# Redesigning a minibinder for a DUF1858 protein

The target is a bacterial DUF1858 domain-containing protein.

Target sequence: MIDKKIWIEELVEILPDAVTYLAEKGIKCIACGEPIWGTLEEAAREKGFGEEEIQEFVRDLNEMLLDPHE

Starting binder sequence: GIIEFIIIDGNATIEVRTEIEEDRARVRVRVKNMKKIDKKTKIVFPKGYRVYKNEDGLYSVHAMVKGKSSDEVIKEGMEKMDIAVEKLKKALNQ

A model of the two together, with the target as the first chain:
Amino acid sequence: MIDKKIWIEELVEILPDAVTYLAEKGIKCIACGEPIWGTLEEAAREKGFGEEEIQEFVRDLNEMLLDPHE
Amino acid sequence: GIIEFIIIDGNATIEVRTEIEEDRARVRVRVKNMKKIDKKTKIVFPKGYRVYKNEDGLYSVHAMVKGKSSDEVIKEGMEKMDIAVEKLKKALNQ
């Protein structure tokens, strides 16, 4: 299960589609050829998202992880 | 806590960052100006390491430690950091 404290590097390892999902929200997971430092929560807050939006991201990412239909 | 330092090795700079939390640690050891790692001379890392490269000379080594006691996380995090530093120093001095 994904929570907001997951490191971005770990997130993109277990769920590569998270890169595109988060990019649509304005959150880059990869910079200059390597995963960014920090957690999902930290990256989202840096872009100005609050707790409500972060909880939505976590919910969506878990749905993507737990629903293998692609 | 965060451990962060730089090693100057000739004209190369090895950047080290290790973050240690209660039950996990992550390690990044990188060189940004690694213009001539010969593709024939590969640096071999143990299981649990990831290597990222780009066209501008980035060579970045990552590792994570999870799901262990605080003492084990510190010990293994420091060990992974030390191994990555040593291997990069050796490659830069080849």

Every structure here, and every verdict on binding, is computed rather than measured.

## 1. Arg28→His

What Arg28→His does to predicted binding is weaken it. Both side chains, on the binder's third strand, lie against target Trp37, but the variant loses the hydrogen bond from binder Glu19 to that tryptophan. Arginine may help organize this corner of the interface. The starting design remains the baseline.

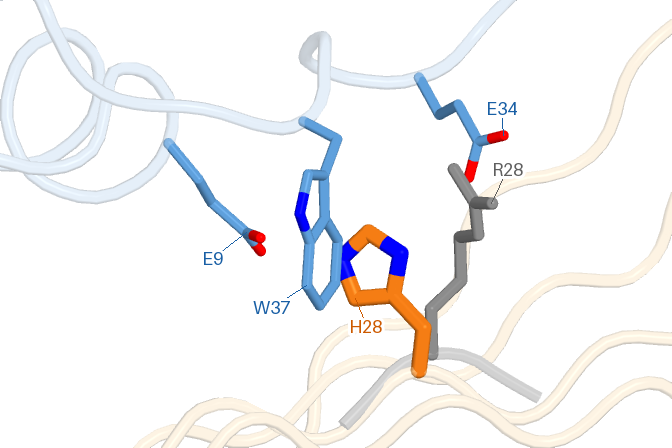
Arg28→His, with the old side chain in gray, the new one in orange, and target Glu9, Glu34 and Trp37 in blue. Only one of the repeated predictions is pictured each time, with dashes for its possible hydrogen bonds; only those that persist from model to model count as bonds in the text.

## 2. Arg24→Gln

Arg24→Gln is expected to weaken the complex. At this third-strand position, glutamine still touches target Trp7 but drops arginine's hydrogen bond to the backbone of target Lys5, perhaps for lack of reach. Binder His62 also stops packing against target Glu34. Arg24 stays.

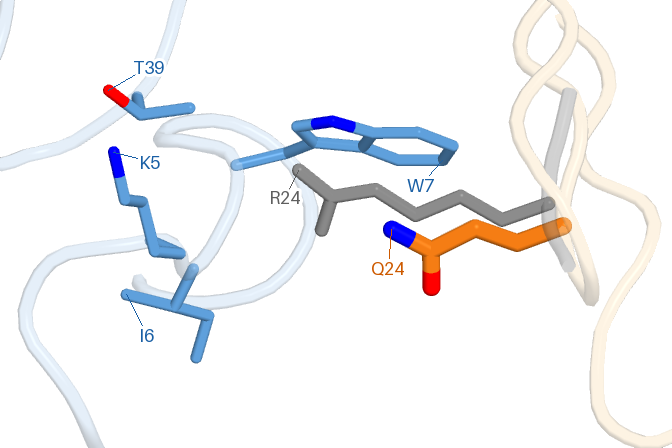
Arg24→Gln beside target Lys5, Ile6, Trp7 and Thr39.

## 3. Arg17→Leu

With Arg17→Leu, the binder's predicted hold is neither tighter nor looser. Leucine rests against target Trp37 from the second strand, as arginine does, suggesting that this contact depends on hydrocarbon surface more than charge. The substitution is not carried forward.

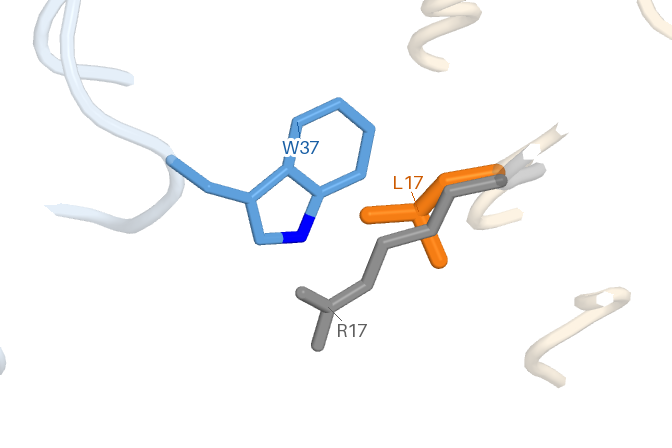
Arg17→Leu beside target Trp37.

## 4. Arg50→Lys

Arg50→Lys leaves modelled binding about as it is. On the fourth strand, lysine preserves both the packing and the salt bridge with target Glu13, while binder Leu58 gains contact with target Gly33. Either long, positive side chain seems to serve, and the baseline keeps arginine.

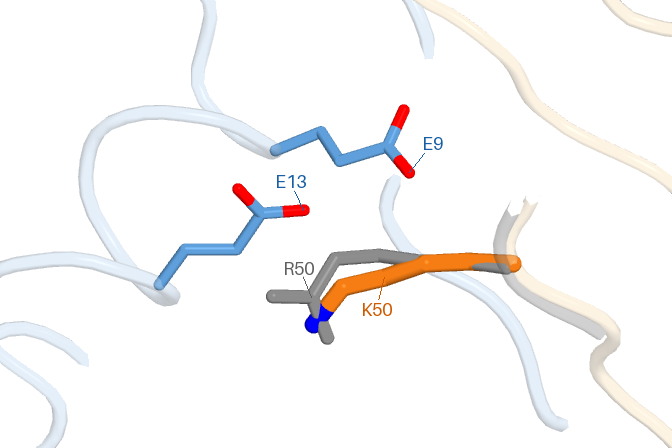
Arg50→Lys near target Glu9 and Glu13.

## 5. Met64→Arg

Met64→Arg is expected to strengthen the complex. Methionine, on the fifth strand, lies against target Trp7, Glu9 and Glu10. Arginine keeps those contacts and adds salt bridges to Glu9 and Glu13 on the target's helical surface.

Target Glu9 gives up its salt bridge with binder Arg26 and its hydrogen bonds with binder Tyr52 and His62. Placing a positive charge amid these glutamates apparently outweighs the losses. This variant becomes the baseline.

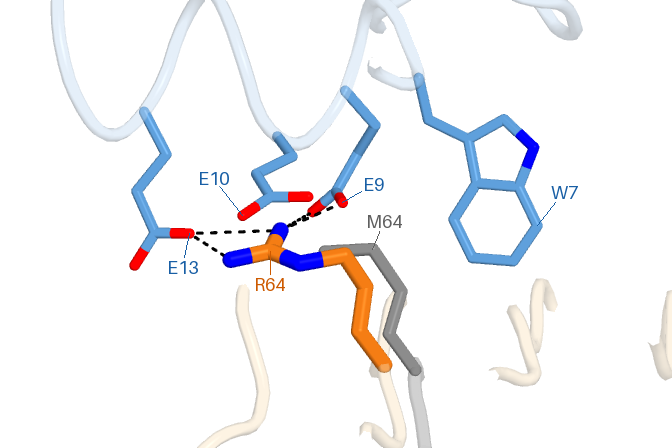
Met64→Arg with target Trp7, Glu9, Glu10 and Glu13.

## 6. Leu58→Phe

The change is Leu58→Phe, and the predicted hold is looser. Either fifth-strand side chain contacts target Glu34. Binder Arg28 gains a salt bridge to that glutamate, but binder Asn54 loses its hydrogen bond to the backbone of target Cys32. The larger ring may disturb the fit against this target loop, and Leu58 stays.

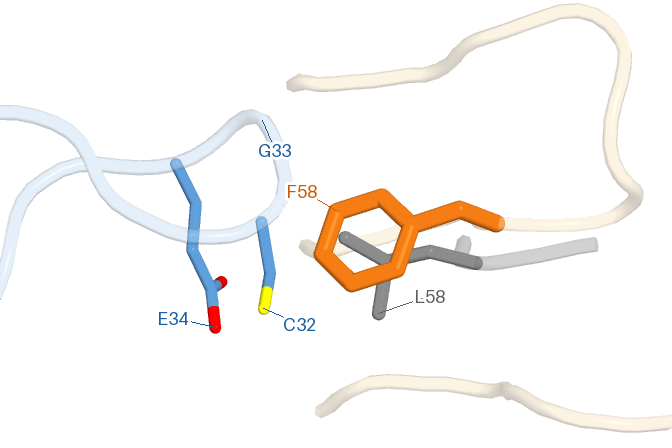
Leu58→Phe beside target Cys32, Gly33 and Glu34.

## 7. Glu55→Asp

Glu55→Asp does little to computed binding. Neither residue makes lasting contact with the target from this binder loop, so shortening the side chain while keeping its charge probably goes unnoticed at the interface. The baseline keeps Glu55.

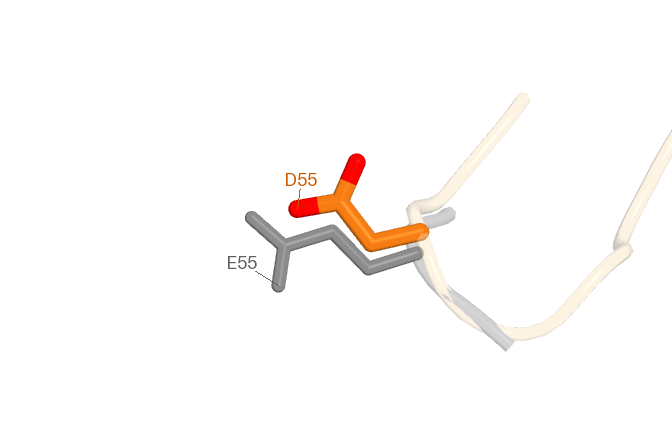
Glu55→Asp, with no target residue near enough to draw.

## 8. Leu58→Pro

Leu58→Pro is expected to weaken the complex. Where leucine sits against target Glu34, proline only grazes that residue and target Cys32. Proline also lacks the backbone NH used in strand pairing, so it may unsettle the sheet. Leucine is retained.

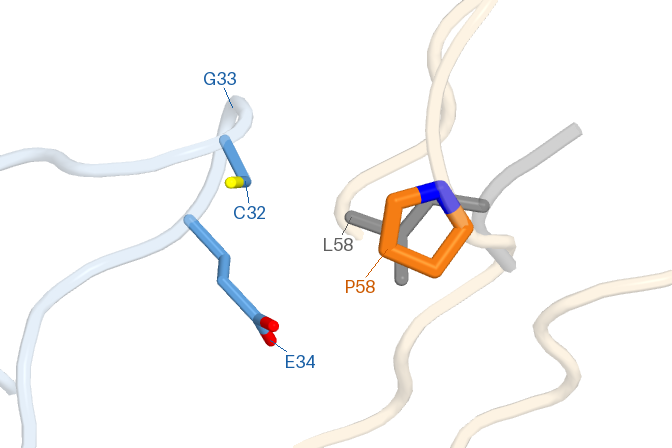
Leu58→Pro near target Cys32, Gly33 and Glu34.

## 9. Asn54→Phe

With Asn54→Phe, the modelled hold is far looser. Asparagine, on the fourth strand, hydrogen-bonds to the backbone of target Cys32. Phenylalanine's side chain cannot make that bond and leans on target Gly33 instead. A bulky, nonpolar ring seems a poor partner for this stretch of backbone, and Asn54 stays.

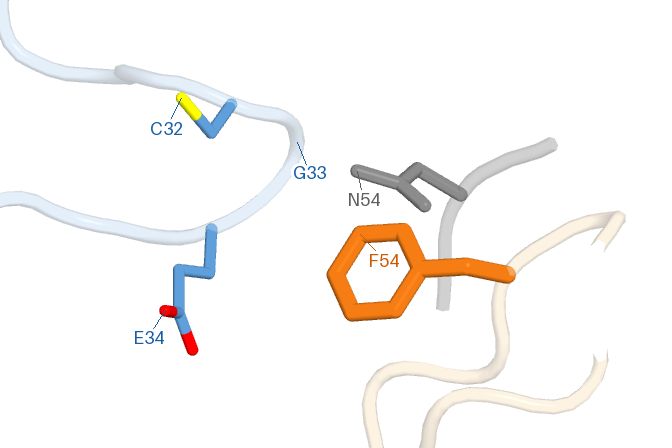
Asn54→Phe beside target Cys32, Gly33 and Glu34.

## 10. Arg26→Glu

What Arg26→Glu does to predicted binding is weaken it. In the baseline, this third-strand arginine contacts target Trp7, Glu9 and Trp37 and hydrogen-bonds to the backbone of target Ile36. Glutamate keeps the tryptophan contacts but loses the bond and puts a negative charge near target Glu9.

Repulsion is a likely cost, even though that target glutamate gains packing from binder Arg50 and a hydrogen bond from binder Tyr52. The baseline is unchanged.

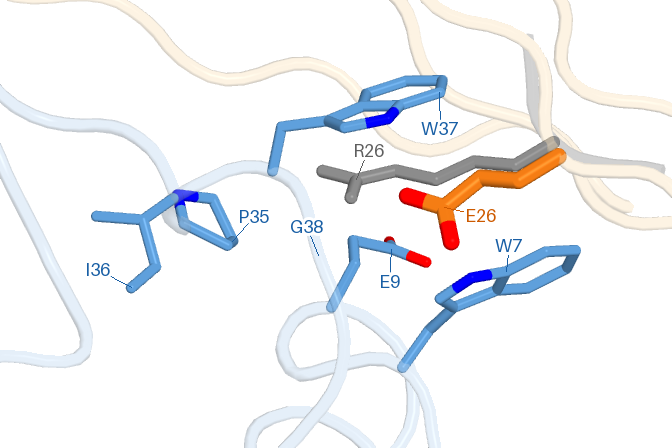
Arg26→Glu among target residues including Trp7, Glu9, Ile36 and Trp37.

## 11. Arg17→Pro

Arg17→Pro is expected to weaken the complex greatly. Arginine lies against target Trp37, but the variant cannot be placed reliably on the target, so there are no new contacts to interpret. Since leucine is tolerated here, disruption of the second strand is a likelier cause than lost charge. Arg17 stays.

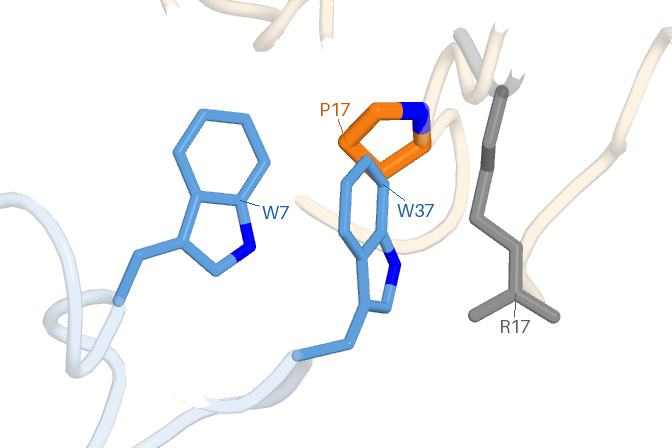
Arg17→Pro overlaid on the baseline's pose, with target Trp7 and Trp37.

## 12. Arg26→Lys

The change is Arg26→Lys, and the predicted hold is tighter. Lysine keeps contact with target Trp7 and Trp37. It trades arginine's packing against target Glu9 and backbone hydrogen bond to target Ile36 for a salt bridge with Glu9, which also regains its hydrogen bond from binder Tyr52.

Elsewhere, binder Glu19 gains contact with target Trp7 but comes close to the similarly charged target Glu42. Binder Arg50 stops packing against target Glu13, and binder Lys66 loses its salt bridge to target Glu10. Better pairing around target Glu9 plausibly tips the balance. Lys26 joins Arg64 in the baseline.

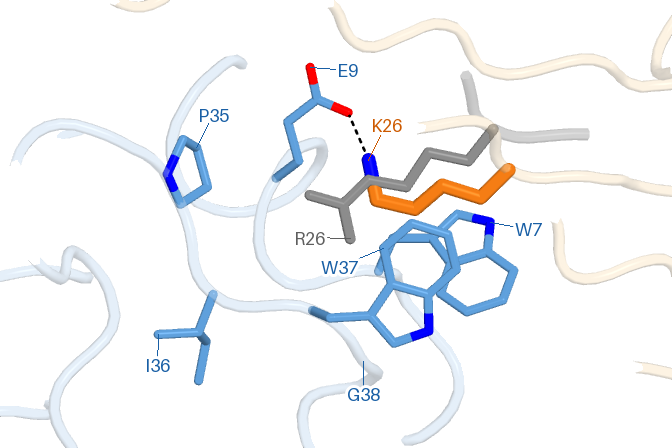
Arg26→Lys among target residues including Trp7, Glu9, Ile36 and Trp37.

## 13. Asn54→His

Asn54→His weakens computed binding. Histidine preserves the hydrogen bond to the backbone of target Cys32 and adds packing against that residue and target Gly33, but binder Leu58 loses contact with target Glu34. The bond alone seems insufficient, and asparagine's compactness may matter too. The substitution is dropped.

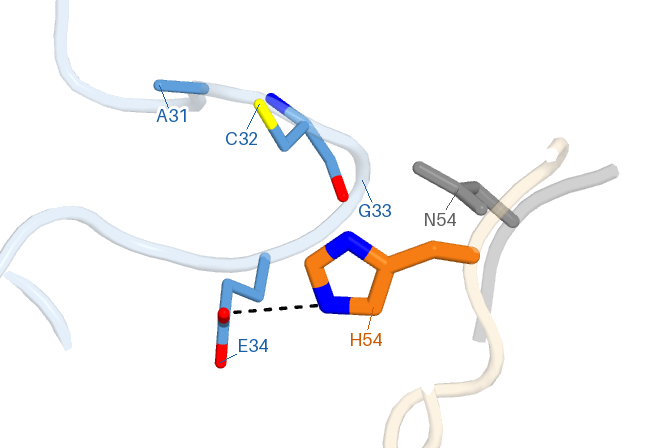
Asn54→His with target Ala31, Cys32, Gly33 and Glu34.

## 14. Asn54→Leu

Asn54→Leu is expected to weaken the complex. Leucine touches target Gly33 and Glu34 but forfeits the hydrogen bond to target Cys32, and binder Leu58 again parts from target Glu34. Together, the replacements suggest that this position suits a side chain both small and polar. Asn54 remains.

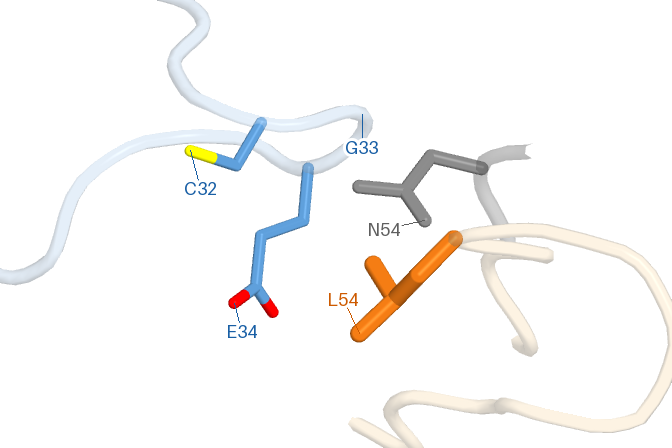
Asn54→Leu near target Cys32, Gly33 and Glu34.

## 15. Arg50→Val

With Arg50→Val, the predicted hold is looser. Short, neutral valine loses the salt bridge to target Glu13 and scarcely reaches it or target Glu9. Binder Lys66 recovers its bridge to target Glu10 and binder Leu58 meets target Gly33, without making up the difference. Given that lysine is tolerated, reach and positive charge probably matter here. Arg50 stays.

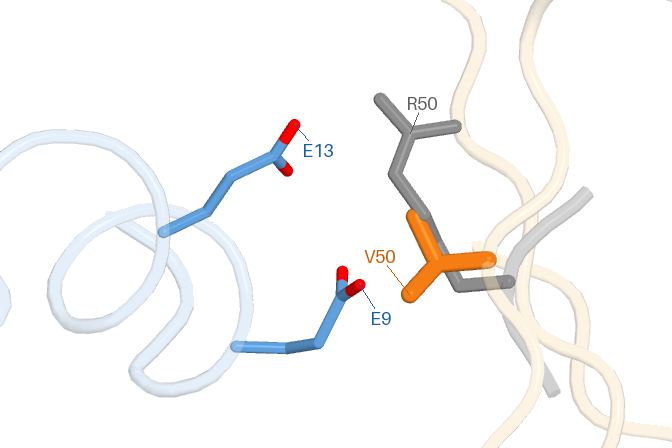
Arg50→Val near target Glu9 and Glu13.

## 16. His62→Arg

What His62→Arg does to modelled binding is weaken it sharply. On the fifth strand, histidine rests against target Glu9 and hydrogen-bonds to target Glu34. Arginine keeps the packing, forms salt bridges with both and hydrogen-bonds to the backbone of target Pro35. Binder Lys66 also regains its bridge to target Glu10.

Against these gains, binder Glu19 and Glu21 lose contact with target Trp7. That hints at a shifted fit, but the contacts do not explain so large a drop. His62 is retained.

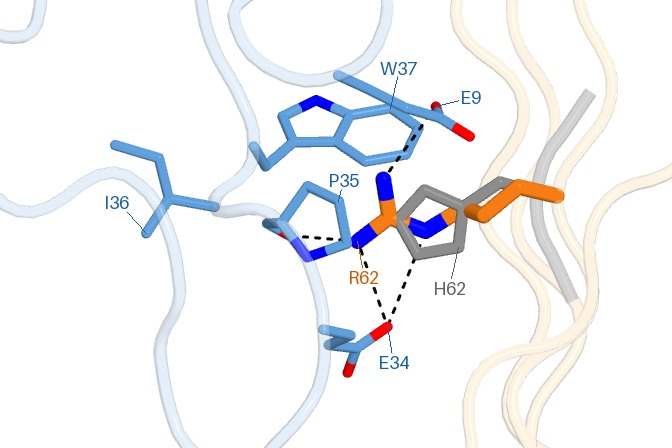
His62→Arg with target Glu9, Glu34, Pro35, Ile36 and Trp37.

## What this target wants from a binder

The best design carries Arg26→Lys/Met64→Arg and is predicted to bind far better than the starting design.

Final sequence: GIIEFIIIDGNATIEVRTEIEEDRAKVRVRVKNMKKIDKKTKIVFPKGYRVYKNEDGLYSVHARVKGKSSDEVIKEGMEKMDIAVEKLKKALNQ

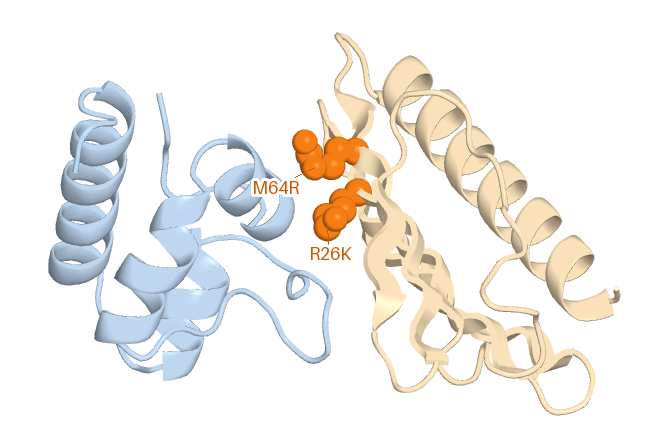
The final complex, with the target in pale blue, the binder in pale orange, and the Arg26→Lys/Met64→Arg side chains as orange spheres.

The predictions favor long, positive side chains facing the target's helical Glu9 and Glu13: arginine at binder position 64, lysine at 26, and either at 50. Around target Trp7 and Trp37, they favor keeping binder Arg24, which also reaches the target backbone, and Arg28. Binder position 17 accepts arginine or leucine.

Along the target loop from Cys32 to Pro35, close fit appears to matter most. The predictions prefer small, hydrogen-bonding asparagine at binder position 54, leucine at 58 and histidine at 62. Binder Arg30, Tyr52 and Ser60 also contact this loop, though no variant tests them.

The predictions disfavor proline at binder strand positions 17 and 58, a negative charge facing target Glu9, a short nonpolar residue at binder position 50, and extra bulk at 54 or 58. Even on this acidic surface, added positive charge depends on placement: arginine improves predicted binding at binder position 64 and greatly weakens it at 62.